Mutating a minibinder against a bacterial immunity protein

The starting design is a helical minibinder of 88 residues that lays its first and third helices across the strands and neighboring loops of its target. That target is immunity protein 8 of a polymorphic toxin system from Pseudomonadota.

Target sequence: MHLEIKSIFSIELDKEEEPESPKCCCVSIRAQIGIRGKEASEQFNFYAITPEFLLEYPEVRWGRGYLLLPEFSWNEVERMLEKLISGISASSWEDAALRLNSYLEWEFDNYQSVDR

Starting binder sequence: SAEEAYREFKELLKRVKREVMRSPVVRRDSRLMSRLNNILYDMLYLVEKYGGARYYIRLLEVLLRKVREGDREGMIRFASDYERARAQ

Co-folded model of the target and the binder:
């Protein structure tokens, strides 16, 4: 199974635009990921975030969903996402999506109201 | 015009998204942050596919007020109402 980025963009940025402060930002990104050669894709969100932003807007949380980088660039964001999907070995789309969900936020992630 | 409404929607969406990501109330609650993030992207999809930007501008204004007031329970209710409407 070969995964493919069908599209990638951010609400916060026009096409190919960089944030005003690339070293101090948290940019929400949405990627459509699917299987190469198939039209179907699903939405995954993540946040490209810099250490300076975390210092300015401190928080305590688990880091899932974060792509940590010293400076924002679309080239690095896309390179890292390509690296992630190329490393996924899965026998089904659902298995692939669950593995992606450990790094990204799967839009179709049915949270489980398990016994919490 | 419809084009003017879409431009206003996009400008407001960017502002709301930025304020959501910078809100200490939202950032402390990663589930709320994820839900609001999903909702904002869903609004963009729906407006681009079906139009109706003026309706979503009103929703964004409601959400922006709650974010600026730090109204966590109001933001949770907003998210739940939106999600319920989409599920129908």
């Amino acid at each position: 199974m070969h995964l493919e980025i069908k599209s990638i963009f951010s609400i916060e940025l026009d096409k190919e635009e960089e944030p005003e402060s690339p070293k101090c930002c948290c940019v929400s990104i949405r990627a459509q990921i699917g299987i190469r050669g198939k039209e179907a894709s699903e939405q995954f969100n993540f946040y490209a975030i810099t250490p300076e932003f975390l210092l300015e807007y401190p928080e305590v949380r688990w880091g899932r969903g974060y792509l940590l980088l010293p400076e924002f660039s679309w080239n690095e964001v896309e390179r890292m996402l390509e690296k992630l999907i190329s490393g996924i070995s899965a026998s089904s789309w659902e298995d692939a999506a669950l593995r992606l969900n450990s790094y990204l936020e799967w839009e179709f992630d049915n949270y489980q109201s398990v016994d919490r | 015009s419809a084009e003017e409404a879409y431009r206003e929607f996009k400008e407001l969406l960017k502002r709301v998204k930025r304020e959501v990501m910078r809100s200490p109330v939202v950032r402390r609650d990663s589930r709320l942050m994820s839900r609001l993030n999903n909702i904002l992207y869903d609004m963009l999809y729906l407006v681009e596919k079906y139009g109706g930007a003026r309706y979503y501008i009103r929703l964004l204004e409601v959400l922006l007020r709650k974010v600026r007031e730090g109204d966590r329970e109001g933001m949770i209710r907003f998210a739940s109402d939106y999600e319920r409407a989409r599920a129908q």

On the binder's first helix, Leu13 and Lys17 rest against target Ile11, while Lys14 and Lys17 form salt bridges with target Asp14 and Glu12, respectively. Binder Met21, Met33 and Asn37 gather around target Tyr47. On the third helix, binder Tyr41 lies against target Phe9, Ile11 and Arg30, and at another edge binder Arg22 and Arg27 reach target Phe53.

Every structure and effect described here comes from computational prediction, with nothing measured in the laboratory. Each round mutates the running best, initially the starting design, and is judged against it.

Round 1 makes the mutation R31N, and predicted binding is essentially unchanged. Position 31 lies on the binder's third helix, but neither arginine nor asparagine keeps a steady contact with the target, so the shorter, neutral side chain has little to lose or gain. The starting design remains the running best.

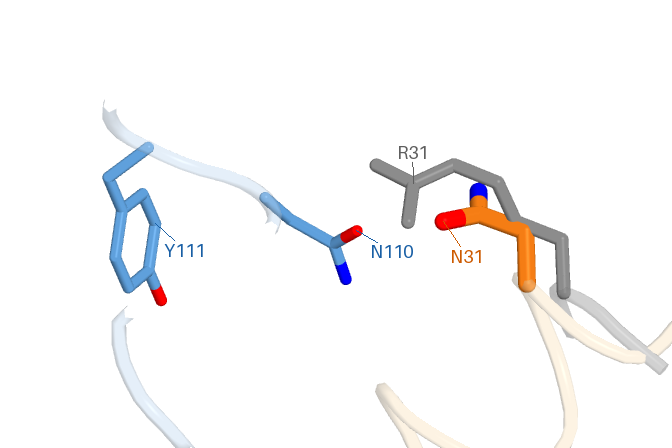
R31N near target Asn110 and Tyr111, with the old side chain in gray, the new one in orange and target residues in blue. Each close-up shows one of several predicted models, with close polar atoms joined by dashes; the text counts only contacts that most of the models share.

Round 2 pairs K17R with M21F on the first helix, and the variant comes out about level in the prediction. Arginine preserves the salt bridge to target Glu12 and also touches Ser28. Phenylalanine keeps methionine's contact with target Tyr47 and extends to Cys26 and Ser28. Both retain the broad character of the residues they replace, and the wider contact brings no evident benefit. Neither is kept.

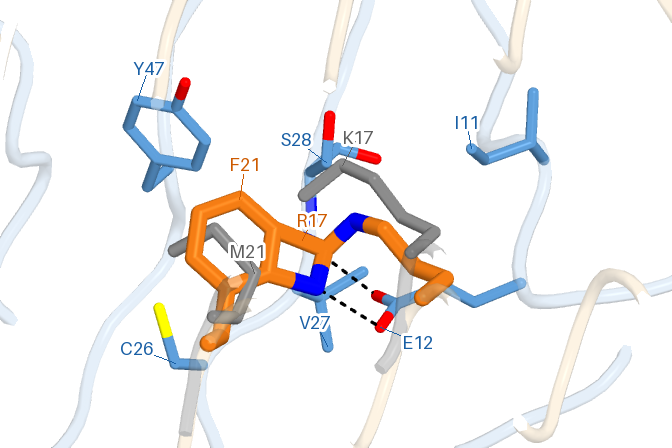
K17R and M21F with target Ile11, Glu12, Cys26, Ser28 and Tyr47.

In round 3, M21G and S34H together are predicted to impair binding. Glycine has no side chain to lay against target Tyr47, whereas histidine on the third helix retains serine's hydrogen bond to target Glu105 and adds packing there. The missing methionine is the likelier cause, especially as glycine tends to loosen a helix, though the pair does not prove it. Both mutations are dropped.

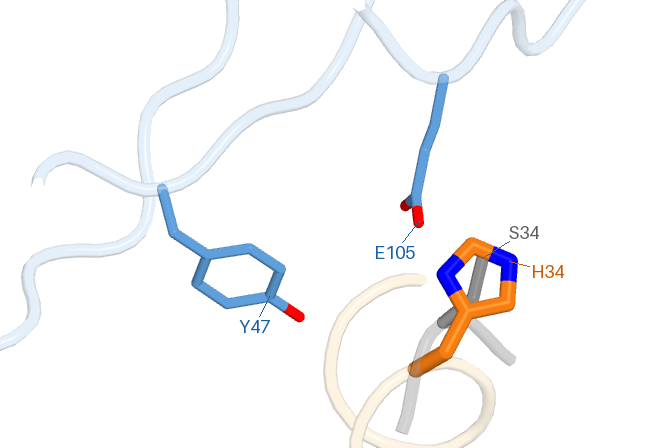
S34H beside target Tyr47 and Glu105.

Round 4 combines R22H and Y41H, and predicted binding is far weaker. Before the change, binder Arg22 leans on target Phe53 and Tyr57, and binder Tyr41 supplements its ring packing with hydrogen bonds to target Ser28 and the Ile11 backbone. The variant cannot be placed reliably on the target, so its contacts are unknown. Histidine may be too short to do the tyrosine's work, but losing Arg22 could also matter. The starting design stands.

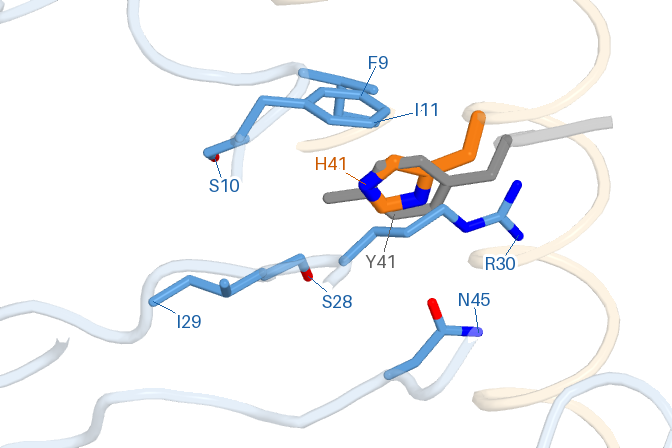
Y41H among target Phe9, Ile11, Ser28, Arg30 and Asn45.

Round 5 tests R27V alone, and predicted affinity increases. On the second helix, binder Arg27 touches target Phe53 and forms a salt bridge with Glu59. Valine gives up that bridge and sits against target Glu59 and Arg61, while binder Pro24 also comes to touch Glu59. A compact, neutral side chain may fit more comfortably near the target's positive Arg61, and an exposed salt bridge is often worth little because water competes for both partners. R27V enters the running best.

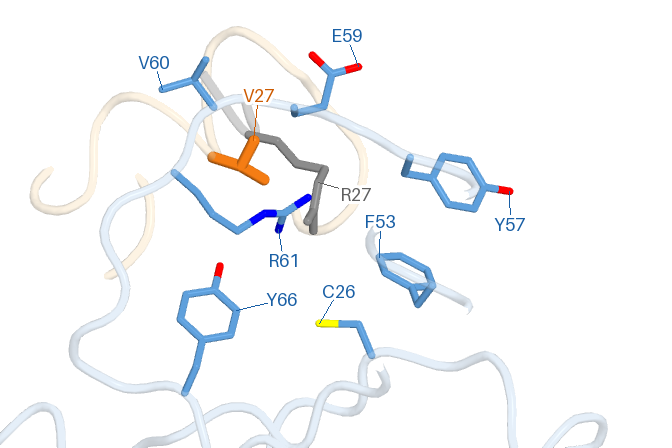
R27V with target Phe53, Tyr57, Glu59 and Arg61.

With M21Y and S30Q, round 6 comes out behind in the prediction. Tyrosine keeps the contact with target Tyr47, reaches Cys26 and hydrogen bonds to Ser28. Glutamine bonds to the backbone of target Arg64, where serine only grazes target Trp62. Meanwhile, binder Lys14 loses its salt bridge to target Asp14. New hydrogen bonds need not pay for disturbances elsewhere, although it is unclear which mutation causes this one. The pair is set aside.

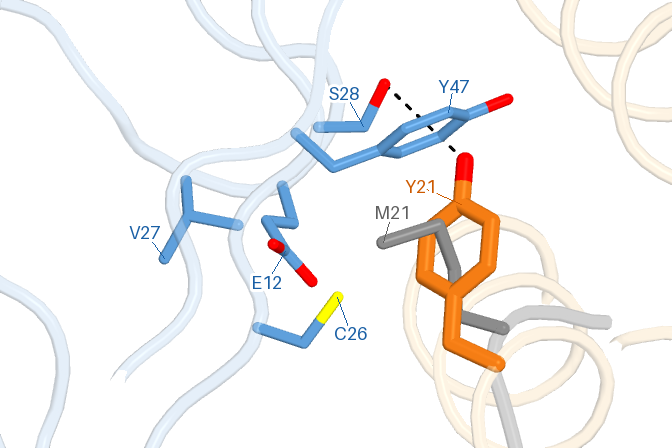
M21Y near target Glu12, Cys26, Ser28 and Tyr47.

Round 7 introduces K17M and N38L, which are predicted to stabilize the complex. Methionine covers target Ile11, Glu12 and Ser28 as lysine does in the running best, without lysine's hydrogen bond to Ser28. On the third helix, leucine gives up asparagine's hydrogen bonds to target Arg30 and Asn45 and makes only light contact. Binder Arg18 now meets target Glu12 and forms a salt bridge with Glu17. Nonpolar side chains may cost less to remove from water at these sites, but the credit cannot be divided between them. Both are carried forward.

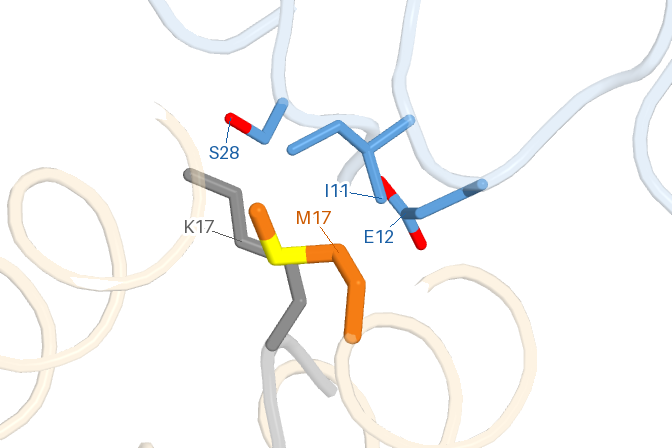
K17M against target Ile11, Glu12 and Ser28.

Round 8 brings D29S and S30T, with no appreciable change in predicted affinity. In the loop before the third helix, serine loses aspartate's faint contact with target Glu59, and threonine at position 30 skims target Arg61 much as serine does. Binder Arg28 gains a salt bridge to target Glu59 without a clear return. The running best is unchanged.

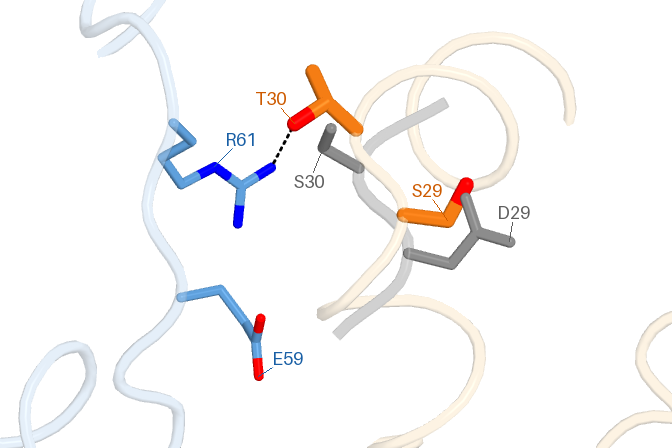
D29S and S30T near target Glu59 and Arg61.

In round 9, V62E leaves predicted binding about where it is. This position on the binder's fourth helix has no lasting contact with the target as either valine or glutamate, which probably explains why even a new charge goes unnoticed. Valine stays.

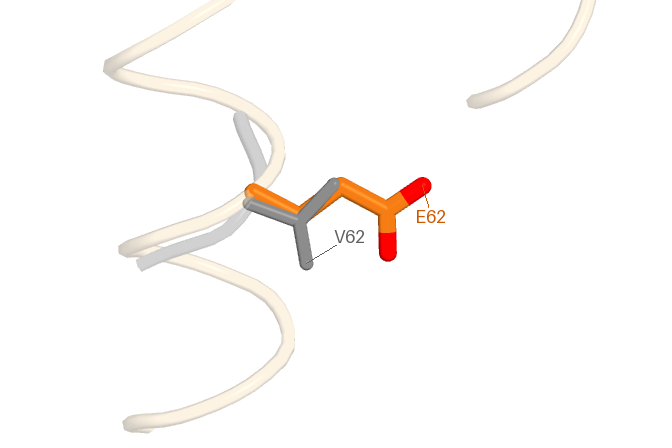
V62E, with no target residue close enough to be drawn.

Round 10 joins S30Q to Y45E, and the pair is predicted to improve binding. Both lie on the third helix. Where serine just brushes target Arg61, the longer glutamine lies against Arg61 and Trp62 and hydrogen bonds to the Trp62 backbone. Glutamate replaces a tyrosine that has no steady partner and hydrogen bonds to target Gln43. Binder Arg28 also pairs with target Glu59, and binder Leu38 settles onto target Asn45. The helix appears better secured toward both ends, and both mutations join the running best. Since S30Q is also present in round 6, M21Y becomes the likelier source of that earlier loss.

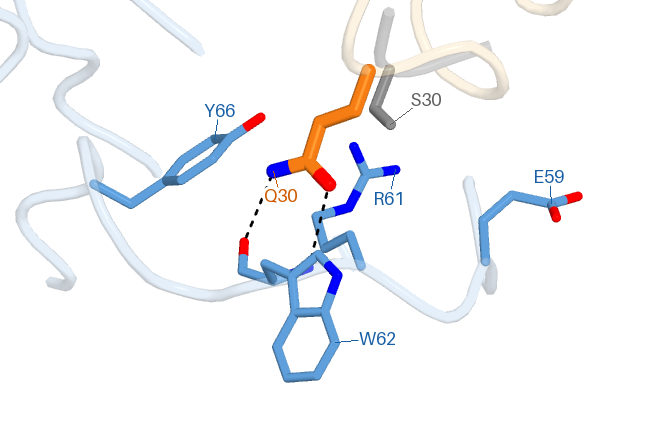
S30Q with target Glu59, Arg61, Trp62 and Tyr66.

Round 11 makes L13R and R18Y on the first helix, and predicted affinity decreases sharply. Arginine at position 13 keeps leucine's contact with target Ile11 and adds a hydrogen bond to its backbone. Tyrosine at position 18, however, scarcely reaches target Glu12, losing both arginine's hydrogen bond to that residue's backbone and its salt bridge to target Glu17. The binder shifts, and its Met21 leaves target Glu12 and Ser28. Either the lost arginine contacts or a new charge beside a nonpolar residue could be responsible. Neither mutation is retained.

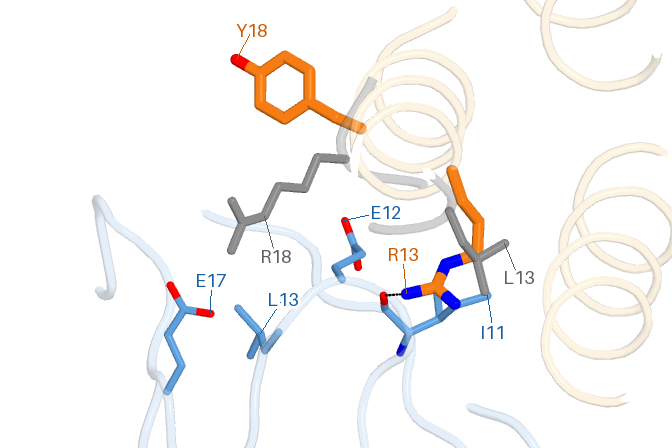
L13R and R18Y beside target Ile11, Glu12, Leu13 and Glu17.

In round 12, R18N and R22F are predicted to destabilize the complex severely. In the running best, binder Arg18 holds target Glu12 and Glu17, and binder Arg22 makes a backbone hydrogen bond with target Tyr57. No trustworthy arrangement emerges for the variant, so there are no new contacts to read. Removing positive charge from a helix that faces acidic target residues is a plausible cause. Both arginines stay.

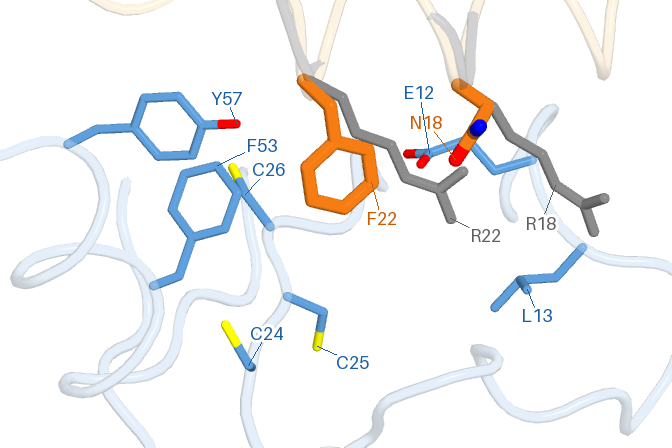
R18N and R22F laid onto the earlier design's pose, near target Glu12, Cys26, Phe53 and Tyr57.

Round 13 combines M21Y with E61R and comes out far behind in the prediction. Binder Met21 touches target Glu12, Ser28 and Tyr47, but tyrosine keeps only Glu12. Binder Arg22 and Leu38 also lose their holds on target Tyr57 and Asn45. Position 61, on the fourth helix, has no steady target contact before or after, so suspicion falls on the rigid tyrosine, although an indirect effect of the charge reversal is possible. The variant is discarded.

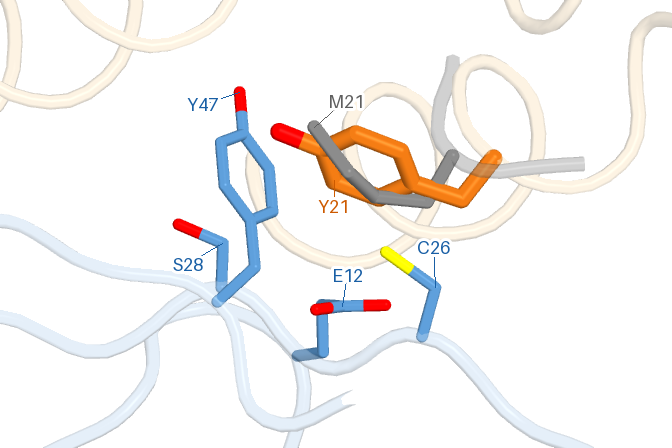
M21Y with target Glu12, Cys26, Ser28 and Tyr47.

Round 14 tries L40V on the third helix, and predicted binding is neither clearly stronger nor weaker. Valine rests against target Ile11, which leucine only grazes. Elsewhere, binder Glu45 gains a salt bridge to target Arg30 but approaches the like charge of target Glu107, and binder Met17 leaves target Ser28. These changes may roughly cancel, and leucine is retained.

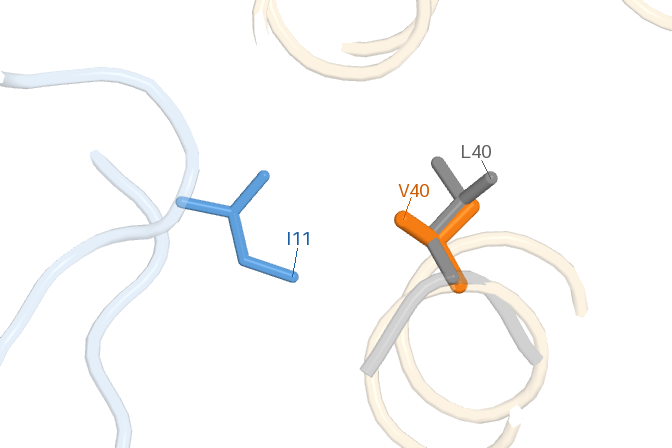
L40V next to target Ile11.

Round 15 pairs R18K with M21Y, and predicted binding is weaker. Lysine keeps the positive charge and still touches target Glu12, but lacks arginine's hydrogen bond to that backbone and its salt bridge to target Glu17. Tyrosine hydrogen bonds to target Glu12 and the Cys26 backbone while leaving Ser28. Either mutation could contribute. Each variant carrying Tyr21 has fallen behind, whereas Phe21 is tolerated in round 2, which hints that the hydroxyl is harder to accommodate than the ring. The running best holds.

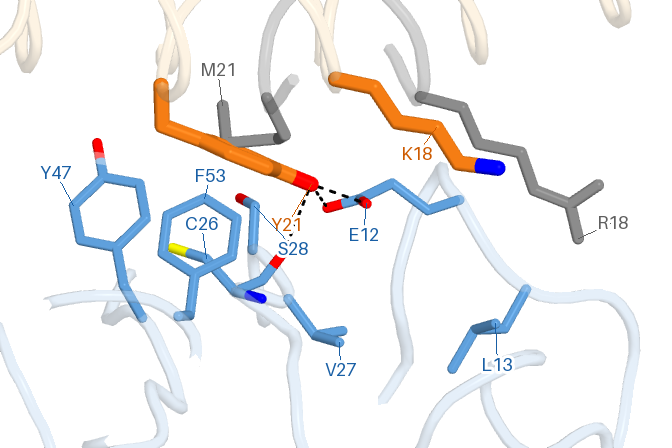
R18K and M21Y near target Glu12, Cys26, Ser28 and Tyr47.

In round 16, M17Y alone is predicted to impair binding. Tyrosine covers the same target residues as methionine, Ile11, Glu12 and Ser28, and adds a hydrogen bond to Ser28. Its binder neighbors Lys14 and Arg18, however, lose their contacts with target Glu12. The bulky ring probably disturbs the way the first helix meets this loop, so methionine stays.

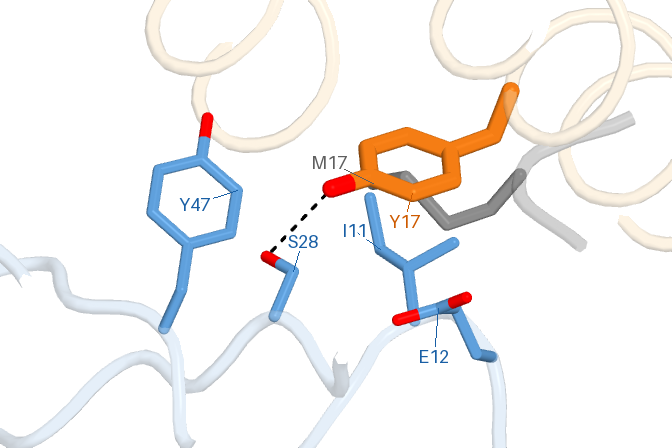
M17Y among target Ile11, Glu12, Ser28 and Tyr47.

Round 17 introduces L38H, and predicted affinity holds roughly steady. Leucine's packing against target Asn45 gives way to glancing contacts with Arg30 and Asn45. Binder Arg18 loses its salt bridge, while binder Arg22 gains packing against target Phe53 and Tyr57. Position 38 seems tolerant of this exchange, but histidine is not adopted.

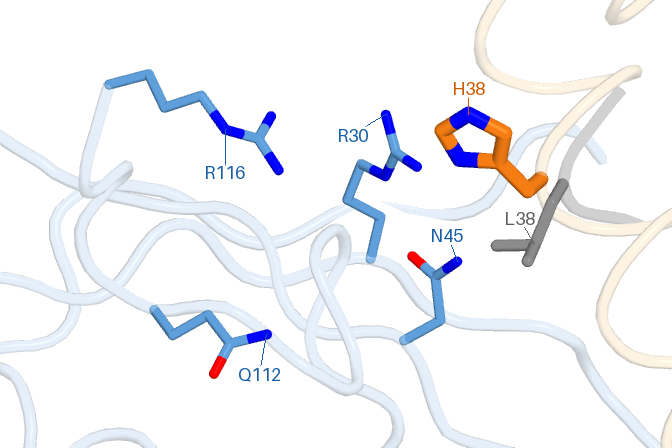
L38H near target Arg30, Asn45, Gln112 and Arg116.

Round 18 makes K14R, which finishes about even with the running best in the prediction. Arginine preserves lysine's contact with target Glu12 and salt bridge to Asp14, and adds hydrogen bonds to the backbone of target Ile11 and Leu13. One helical turn away, binder Arg18 loses its salt bridge to target Glu17 and its packing on Glu12, perhaps offsetting the gain. Lysine remains.

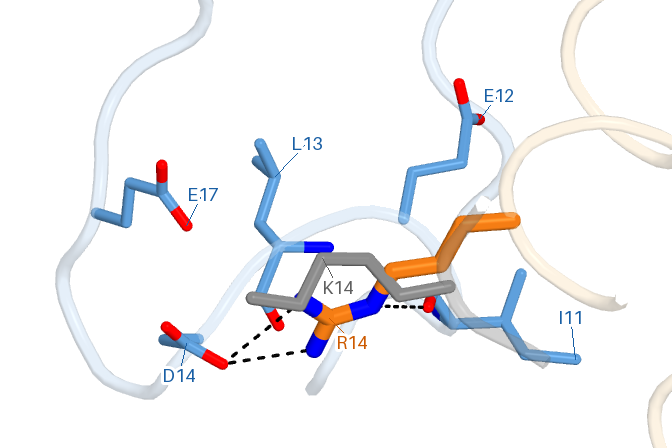
K14R with target Ile11, Glu12, Leu13, Asp14 and Glu17.

The best design overall is the one from round 10, carrying K17M, R27V, S30Q, N38L and Y45E. Its predicted binding is far stronger than that of the starting design, and its interface is modelled with confidence.

Final binder sequence: SAEEAYREFKELLKRVMREVMRSPVVVRDQRLMSRLNLILYDMLELVEKYGGARYYIRLLEVLLRKVREGDREGMIRFASDYERARAQ

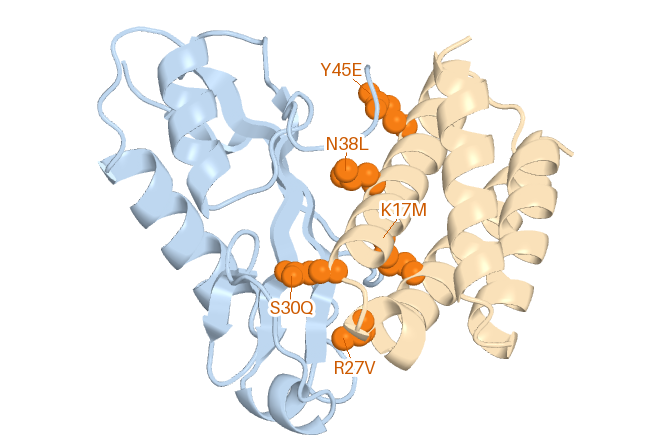
The whole final complex, with the target in pale blue, the binder in pale orange and side chains that differ from the start as orange spheres.

Against this target, the predictions favor a largely nonpolar center bordered by well-placed polar groups. Binder Leu13, Tyr41 and Leu44 cover the patch formed by target Phe9 and Ile11, with Tyr41 also supplying hydrogen bonds, while binder Met21, Met33 and Asn37 surround target Tyr47. Flexible methionines suit binder positions 17 and 21. The target's acidic loop, with Glu12, Asp14 and Glu17, is best met by lysine or arginine at binder position 14 and arginine at 18. Toward the edges, the predictions favor compact valine at binder position 27, the only gain traced to a single mutation, and glutamine at 30 together with glutamate at 45, which reach target Trp62 and Gln43. Leucine and histidine serve about equally at binder position 38.

The predictions disfavor tyrosine at binder position 17. On the less direct evidence of paired mutations, they also disfavor tyrosine or glycine at 21, arginine at 13, and the tested replacements of binder Arg18, Arg22 and Tyr41. An added hydrogen bond is a poor guide by itself, and is worth pursuing only after checking what the new side chain does to the contacts of its neighbors.